# Mutating a minibinder against Streptomyces RidA

A phenylalanine, next to a proline in a short stretch of helix, marked this site on the Streptomyces enamine deaminase RidA. A loop ran into that helix, and a second target helix, carrying leucines and charged residues, completed the surface.

Target sequence: MSQTPVTDHTAHADQRVITNPATLHDPTPFGYSHAVSAPGELVFVGGQYASDATGAPVPGDFAAQVELSLTNLRLALEGVGLGLAHVVRLGSYVVEHDLAKLEVLGKALHAHFGERLPAQTLSGVAALALPGMLFEIDAVAVRPAG

Starting minibinder, 74 residues: SNKEALFWFMRKFVKVLVKAGMTKKEAKKFMKDLHKAGKVAVGGNGDDADPEEVHIYLMRAVKEQADAVRAANQ

A model of the two together, with the target as the first chain:
Amino acid sequence: MSQTPVTDHTAHADQRVITNPATLHDPTPFGYSHAVSAPGELVFVGGQYASDATGAPVPGDFAAQVELSLTNLRLALEGVGLGLAHVVRLGSYVVEHDLAKLEVLGKALHAHFGERLPAQTLSGVAALALPGMLFEIDAVAVRPAG
Amino acid sequence: SNKEALFWFMRKFVKVLVKAGMTKKEAKKFMKDLHKAGKVAVGGNGDDADPEEVHIYLMRAVKEQADAVRAANQ
């Protein structure tokens, strides 16, 4: 095992650069940023949903499914040595989207990502892969160089 | 509800206006006045205005106001 500096990837400063140009609306009320860049290795994270360890959907309302989906996103990232602070982009998929669900998701994203929000596309969809799924989220993360 | 969500976004819009250069007091007053105007513009009487349509009205006006505030302060 090579000698690692006193700091490791969990202690390194966030290398993401967030750009929200004033020529566009401020996206932060909606829980996202317009552009996020970071140097390093791309890691594509598959869609996470409110699943148990078998992959079966766990029953719950939209807010509960969002929280479990974000928990599962953390678990997927931990599996490759990363965390939410390494995420540069999210894809969010919401069954029967409305303003109330936009608030629920916005609150959750702020709670989990703080002020340094990833880029995001939010899509309203008719259905997801399994019955009872209300929400799914995928991500692109960057493992920092060095 | 969509109505409760609208108020949550209004609080976020206050933060947008403060970032652009308004005082918090000014931004809160602006948003209160804007909400009243938006309900009338969307619903005529205001009482039955669709919160999602009011939300779009607010988004447009907040962007315009933020641009105006930044331009005045440059």

Every structure and outcome here was computed, and none was measured in an experiment.

In the starting model, the binder's first helix lay across both target helices, with its Phe9 and Phe13 against target Pro29 and Phe30. The binder's third helix ran from target Leu99 past Phe30 to the loop around Ala22. Each trial mutated the running best, initially the starting design, and was compared with it.

## Trial 1: E52N and K63A

E52N with K63A pushed predicted binding sharply downward. Both positions lay on the binder's third helix. Glu52 had hydrogen-bonded to the backbone of target Leu99, while Lys63 had bonded to the backbone of target Ala22 and rested against Leu24 and His25.

The variant could not be placed reliably on the target. Shortening both side chains may have released two anchors at once, though the cost of each was not separated. The pair was dropped.

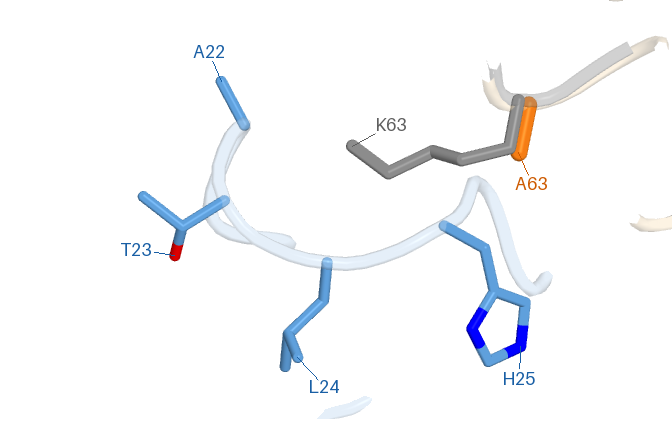
K63A beside target Ala22, Thr23, Leu24 and His25, with the old side chain in gray, the new one in orange and target residues in blue. Here and below, any dashes link polar atoms that lie close in one sampled model; the text follows the consensus of the predictions, so the two can differ.

## Trial 2: W8Y

W8Y seemed to help binding in the model. On the binder's first helix, Trp8 had lain against target Glu103, Gly106 and Lys107. Tyrosine kept the contacts with Glu103 and Lys107 and gave up Gly106. The contacts did not explain the gain, although a smaller side chain may have sat more easily against this target helix. W8Y was carried forward in the new running best.

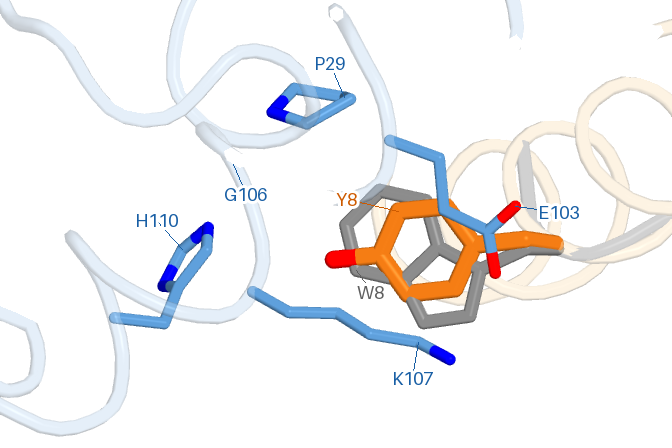
W8Y with target Pro29, Glu103, Gly106, Lys107 and His110.

## Trial 3: V16R

According to the prediction, V16R made the binder far worse at holding the target. Val16, on the binder's first helix, had nestled against target Asp26 and Pro29. Arginine still touched both, and it added a salt bridge to Asp26 and a hydrogen bond to target Thr28.

Binder Lys19, however, lost its own salt bridge to Asp26. The arginine may simply have taken a neighbour's partner while replacing a compact hydrophobic group with a long, flexible one. Val16 stayed.

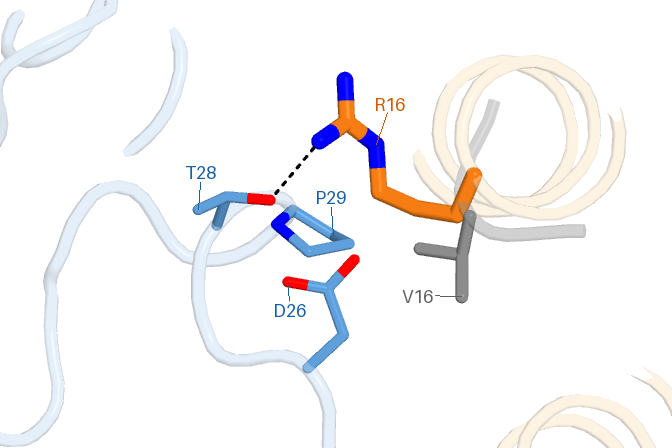
V16R with target Asp26, Thr28 and Pro29.

## Trial 4: V16K

Per the model, V16K probably lowered affinity for the target by a wide margin. No dependable complex emerged to show what became of valine's contacts with target Asp26 and Pro29. Together with the arginine result, this suggested that binder position 16 suited a short nonpolar side chain better than a long positive one, despite the nearby aspartate. The running best was unchanged.

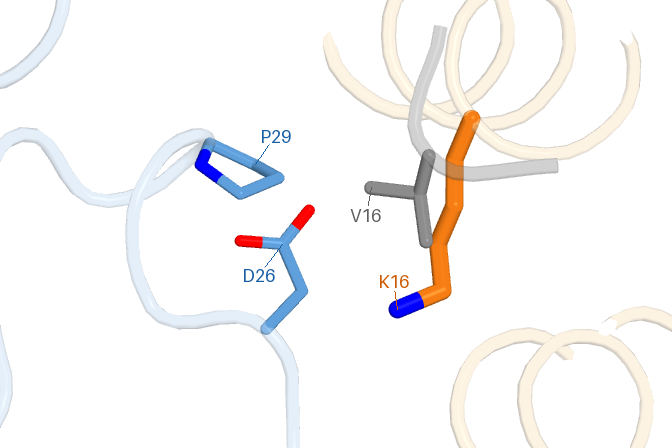
V16K with target Asp26 and Pro29.

## Trial 5: Y8S

In this model, Y8S appeared to leave the binder no better or worse at binding the target. Binder Tyr8 had touched target Glu103 and Lys107. Serine lost Lys107 but stayed against Glu103 and formed a hydrogen bond to it.

The new bond may have offset the lost packing. An aromatic ring seemed unnecessary here, which fitted the idea that tryptophan had been too bulky. Tyr8 was retained.

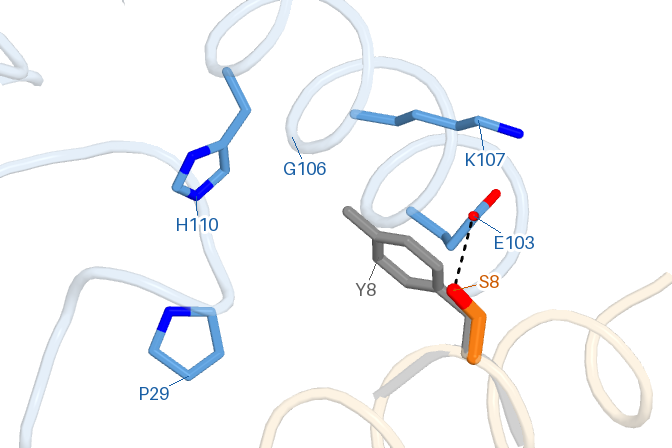
Y8S with target Pro29, Glu103, Gly106, Lys107 and His110.

## Trial 6: Y8I and F9G

The predicted interaction of the Y8I and F9G variant lost much of its strength against the running best. Binder Tyr8 had met target Glu103 and Lys107, while binder Phe9 had spanned both target helices, touching Phe30, Leu99, Leu102 and Glu103. The variant's position on the target was uncertain.

Glycine would leave that largely hydrophobic patch unfilled and could also loosen the binder's helix. F9G was therefore a plausible cause, but its effect could not be separated from that of Y8I. Neither was kept.

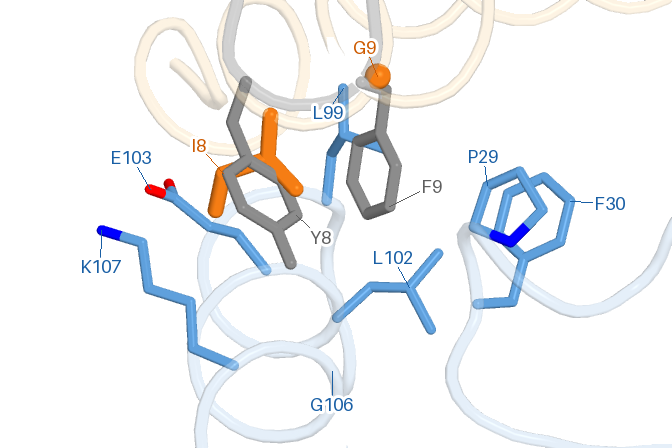
F9G and Y8I, laid onto the earlier design's pose, with target Pro29, Phe30, Leu99, Leu102, Glu103 and Lys107.

## Trial 7: E4R

E4R basically moved predicted binding nowhere. Glu4, near the start of the binder's first helix, had only grazed target Glu103, and arginine did the same. Reversing a charge near a glutamate might have added attraction, but this position was probably too peripheral for it to matter. Glu4 remained.

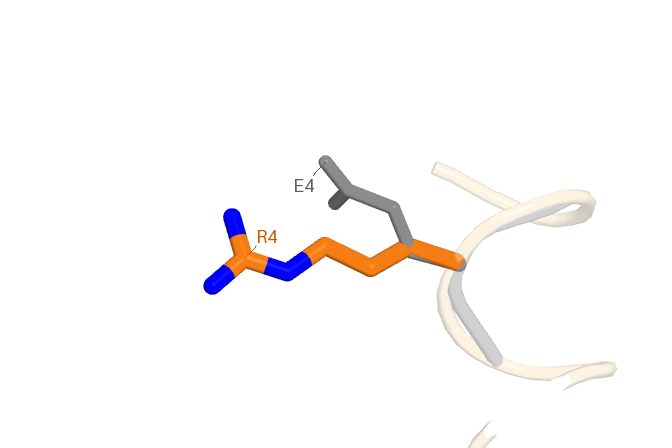
E4R on the binder, with no target residue close enough to be drawn.

## Trial 8: K12Y

K12Y seemed to hurt modelled binding badly. Lys12, on the binder's first helix, had leaned on target Pro29. Tyrosine kept that contact and reached target His110, packing against it and forming a hydrogen bond.

Elsewhere, binder Phe9 gained contact with target Pro29, while binder Phe13 came away from target Phe30. Accommodating the rigid ring may have shifted the helix at the expense of more valuable aromatic packing. The mutation was discarded.

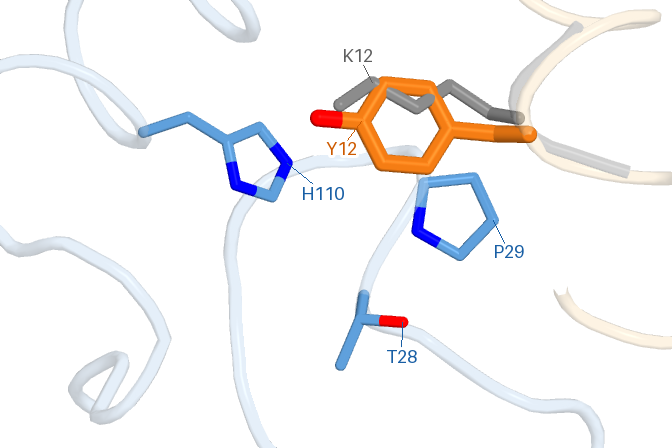
K12Y with target Thr28, Pro29 and His110.

## Trial 9: F13L

According to the prediction, F13L made the binder worse at holding the target. Binder Phe13 had covered target Pro29 and Phe30, whereas leucine only brushed Pro29. Binder Phe9 picked up a contact with that proline, without making up the loss. A flat aromatic face stacks well against both proline and phenylalanine, and leucine's branched end probably could not replace it. Phe13 was kept.

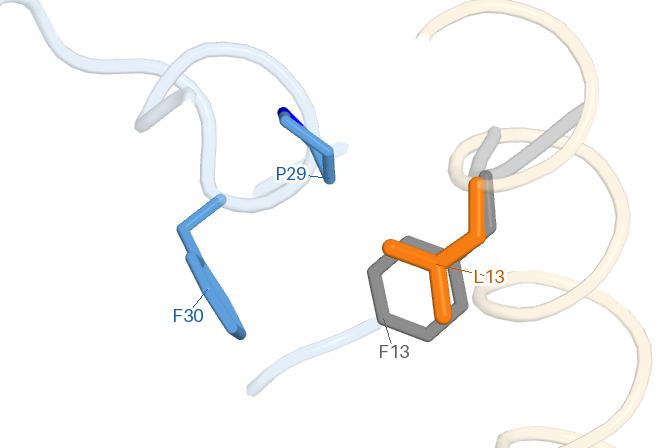
F13L with target Pro29 and Phe30.

## Trial 10: F13M

Per the model, F13M probably cut affinity for the target severely. With methionine replacing the binder ring that had met target Pro29 and Phe30, the prediction gave no trustworthy arrangement of the two proteins. Methionine is hydrophobic but narrow and flexible, so the result again suggested that shape mattered at position 13. The running best stood.

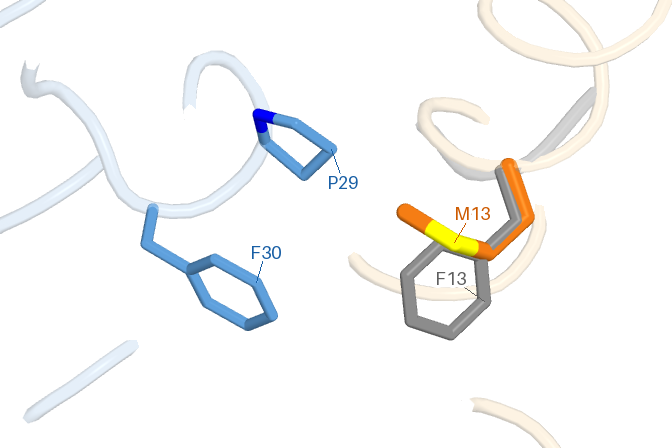
F13M, laid onto the earlier design's pose, with target Pro29 and Phe30.

## Trial 11: K12E

In this model, K12E appeared to leave the binder better at binding the target. Glutamate rested on target Pro29 as lysine had, and binder Phe9 gained contact with the same proline. That extra contact had also appeared with K12Y and F13L, so it did not ensure a gain.

Unlike tyrosine, glutamate left binder Phe13 against target Phe30. Its negative charge may also have suited the surface around target Lys107 and His110, although no salt bridge to either appeared. K12E joined W8Y in the running best.

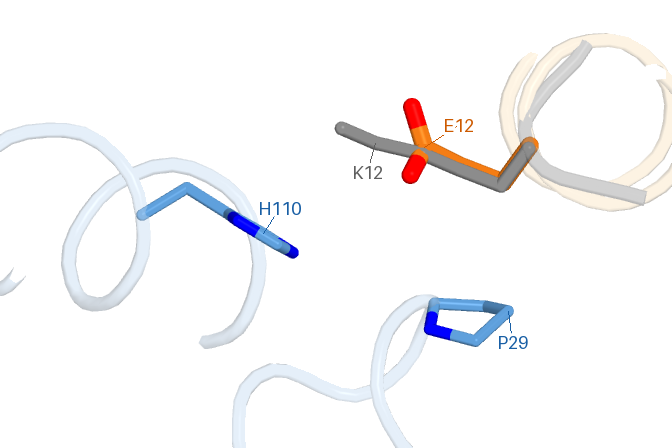
K12E with target Pro29 and His110.

## Trial 12: G38A and H55T

The computed interaction of the G38A and H55T variant gained strength over the running best. Position 38, on the binder's second helix, made no consistent contact with the target as either glycine or alanine. On the third helix, His55 had pressed against target Phe30 and Leu99, while threonine only skimmed Leu99.

The contacts alone did not account for the improvement. Alanine may have steadied its helix, or removing histidine may have eased crowding, but neither mutation was tried alone. Both were carried forward.

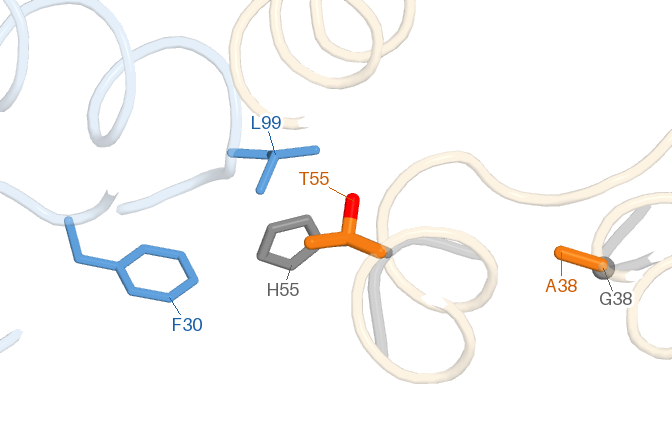
H55T and G38A, shown with target Phe30 and Leu99.

## Trial 13: I56V

I56V pushed predicted binding neither up nor down. On the binder's third helix, neither isoleucine nor valine at this position engaged the target steadily. Trimming one carbon preserved a branched hydrophobic side chain and probably disturbed little. The mutation was not adopted.

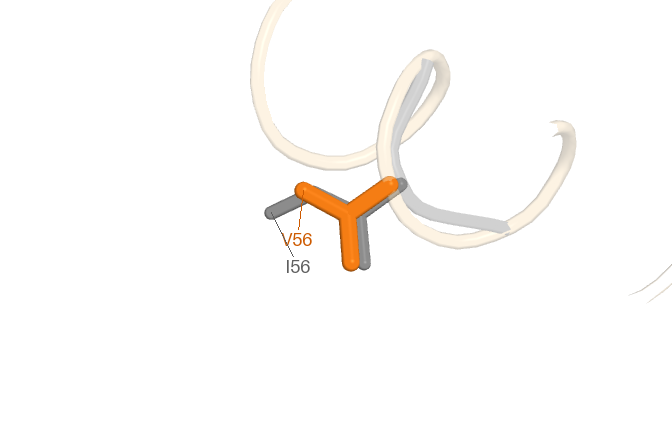
I56V on the binder, with no target residue near enough to show.

## Trial 14: F13I

F13I seemed to do heavy damage to predicted binding. Binder Phe13 had touched target Pro29 and Phe30, but isoleucine reached only the proline. Binder Thr55 came into contact with Phe30, and binder Phe9 lost Pro29.

Like leucine and methionine, isoleucine offered a hydrophobic surface without a ring, supporting the inference that this spot favored an aromatic face. Phe13 stayed.

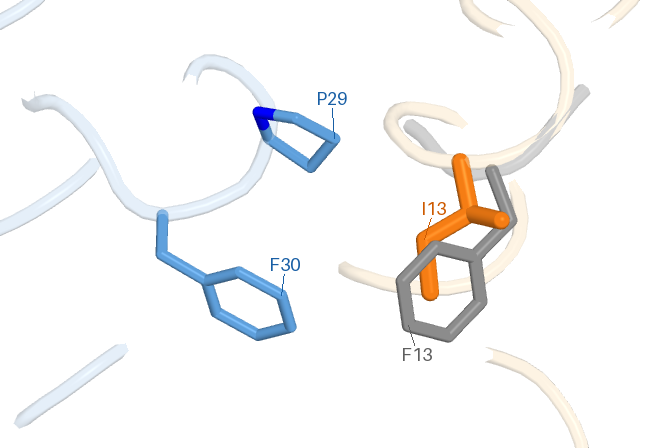
F13I with target Pro29 and Phe30.

## Trial 15: A5R and K63Y

According to the prediction, A5R with K63Y made the binder much worse at holding the target. Ala5, on the binder's first helix, had been tucked against target Leu99 and Glu103. Binder Lys63 had held the target loop at Ala22, Leu24 and His25. The variant found no convincing placement.

Arginine may have been too large for alanine's space, and tyrosine may have missed lysine's backbone hydrogen bond. Either or both could have been responsible, and the pair was dropped.

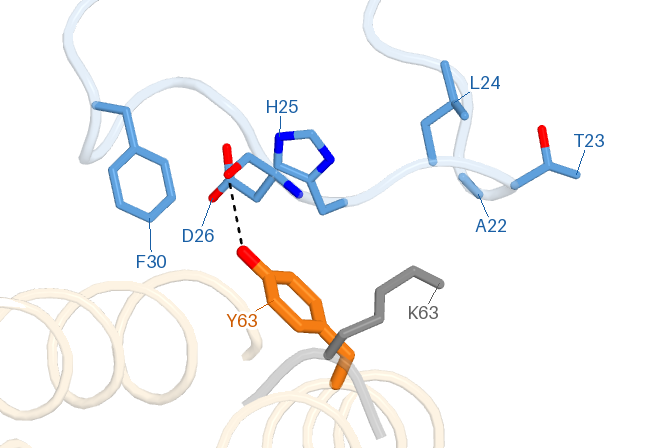
K63Y with target Ala22 through Asp26 and Phe30.

## Trial 16: E4D

Per the model, E4D probably did not alter affinity for the target. Aspartate, like glutamate, made only glancing contact with target Glu103. Since neither shortening the side chain nor reversing its charge had mattered, binder position 4 appeared to contribute little. Glu4 was left in place.

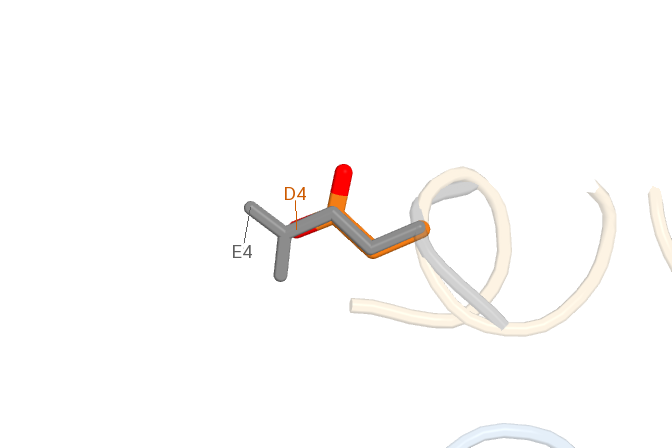
E4D on the binder, with no target residue within drawing range.

## Trial 17: T55L and I56V

In this model, T55L with I56V appeared to leave binding about where it was. Binder Thr55 had lightly touched target Leu99, and leucine made similarly faint contact with both Leu99 and Phe30. Binder position 56 still had no lasting contact with the target. Because I56V alone had been neutral, the larger hydrophobic side chain at 55 probably added little. Neither mutation was kept.

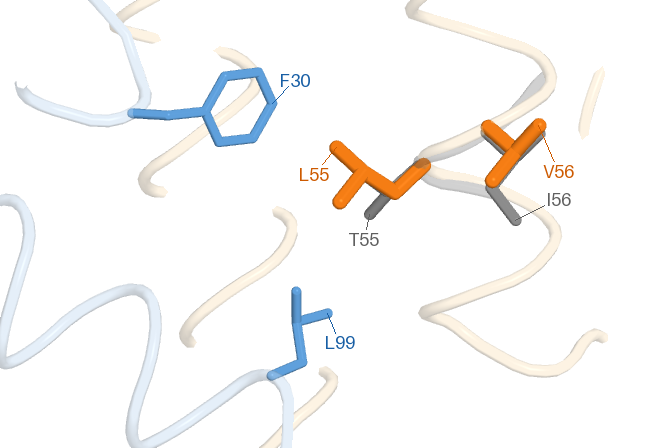
T55L and I56V, shown with target Phe30 and Leu99.

## The final design: W8Y, K12E, G38A and H55T

The best design overall came from trial 12, and its predicted binding ranked far above that of the start.

Final sequence: SNKEALFYFMREFVKVLVKAGMTKKEAKKFMKDLHKAAKVAVGGNGDDADPEEVTIYLMRAVKEQADAVRAANQ

Its interface was modelled with confidence and preserved most of the starting contacts. Binder Lys19 also hydrogen-bonded to target Thr28, while binder position 55 had largely withdrawn from the interface.

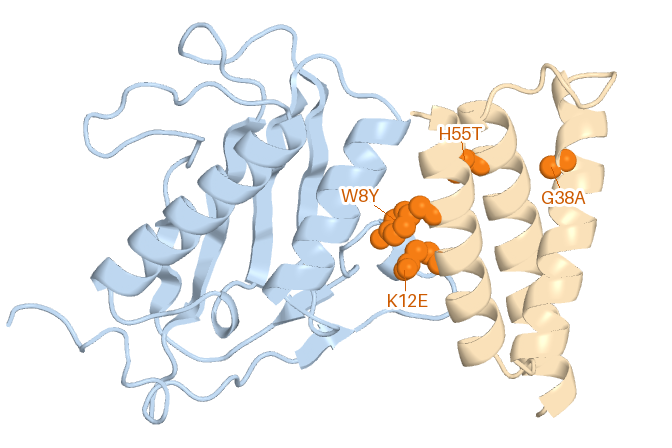
The whole final complex, with the target in pale blue, the binder in pale orange and the side chains changed by W8Y, K12E, G38A and H55T as orange spheres.

## What this target wants from a binder

The predictions favored an aromatic centre, with binder Phe13 on target Pro29 and Phe30, and binder Phe9 linking that pair to target Leu99, Leu102 and Glu103. The evidence was firmest at position 13, where leucine, methionine and isoleucine each fell short. Phe9 was changed only alongside another residue.

Around this centre, the best model kept compact side chains at binder Ala5 and Val16, with binder Met59 against target Phe30. Its polar anchors ran from binder Lys19 to target Asp26, and from binder Glu52 and Lys63 to the target backbone at Leu99 and Ala22. Binder Asn2 bonded to the backbone of target Leu99 and Ala100. Of these positions, only 16 was mutated alone.

The predictions preferred tyrosine to tryptophan at binder position 8, with serine about as good as tyrosine, and glutamate to lysine at 12. They also favored Ala38 and Thr55 as a pair, while positions 4 and 56 tolerated the mutations tried. They argued against losing the ring at 13, placing a long positive side chain at 16 or tyrosine at 12, and shortening Glu52 and Lys63 together. Added hydrogen bonds or salt bridges did not improve predicted binding when established contacts were lost with them.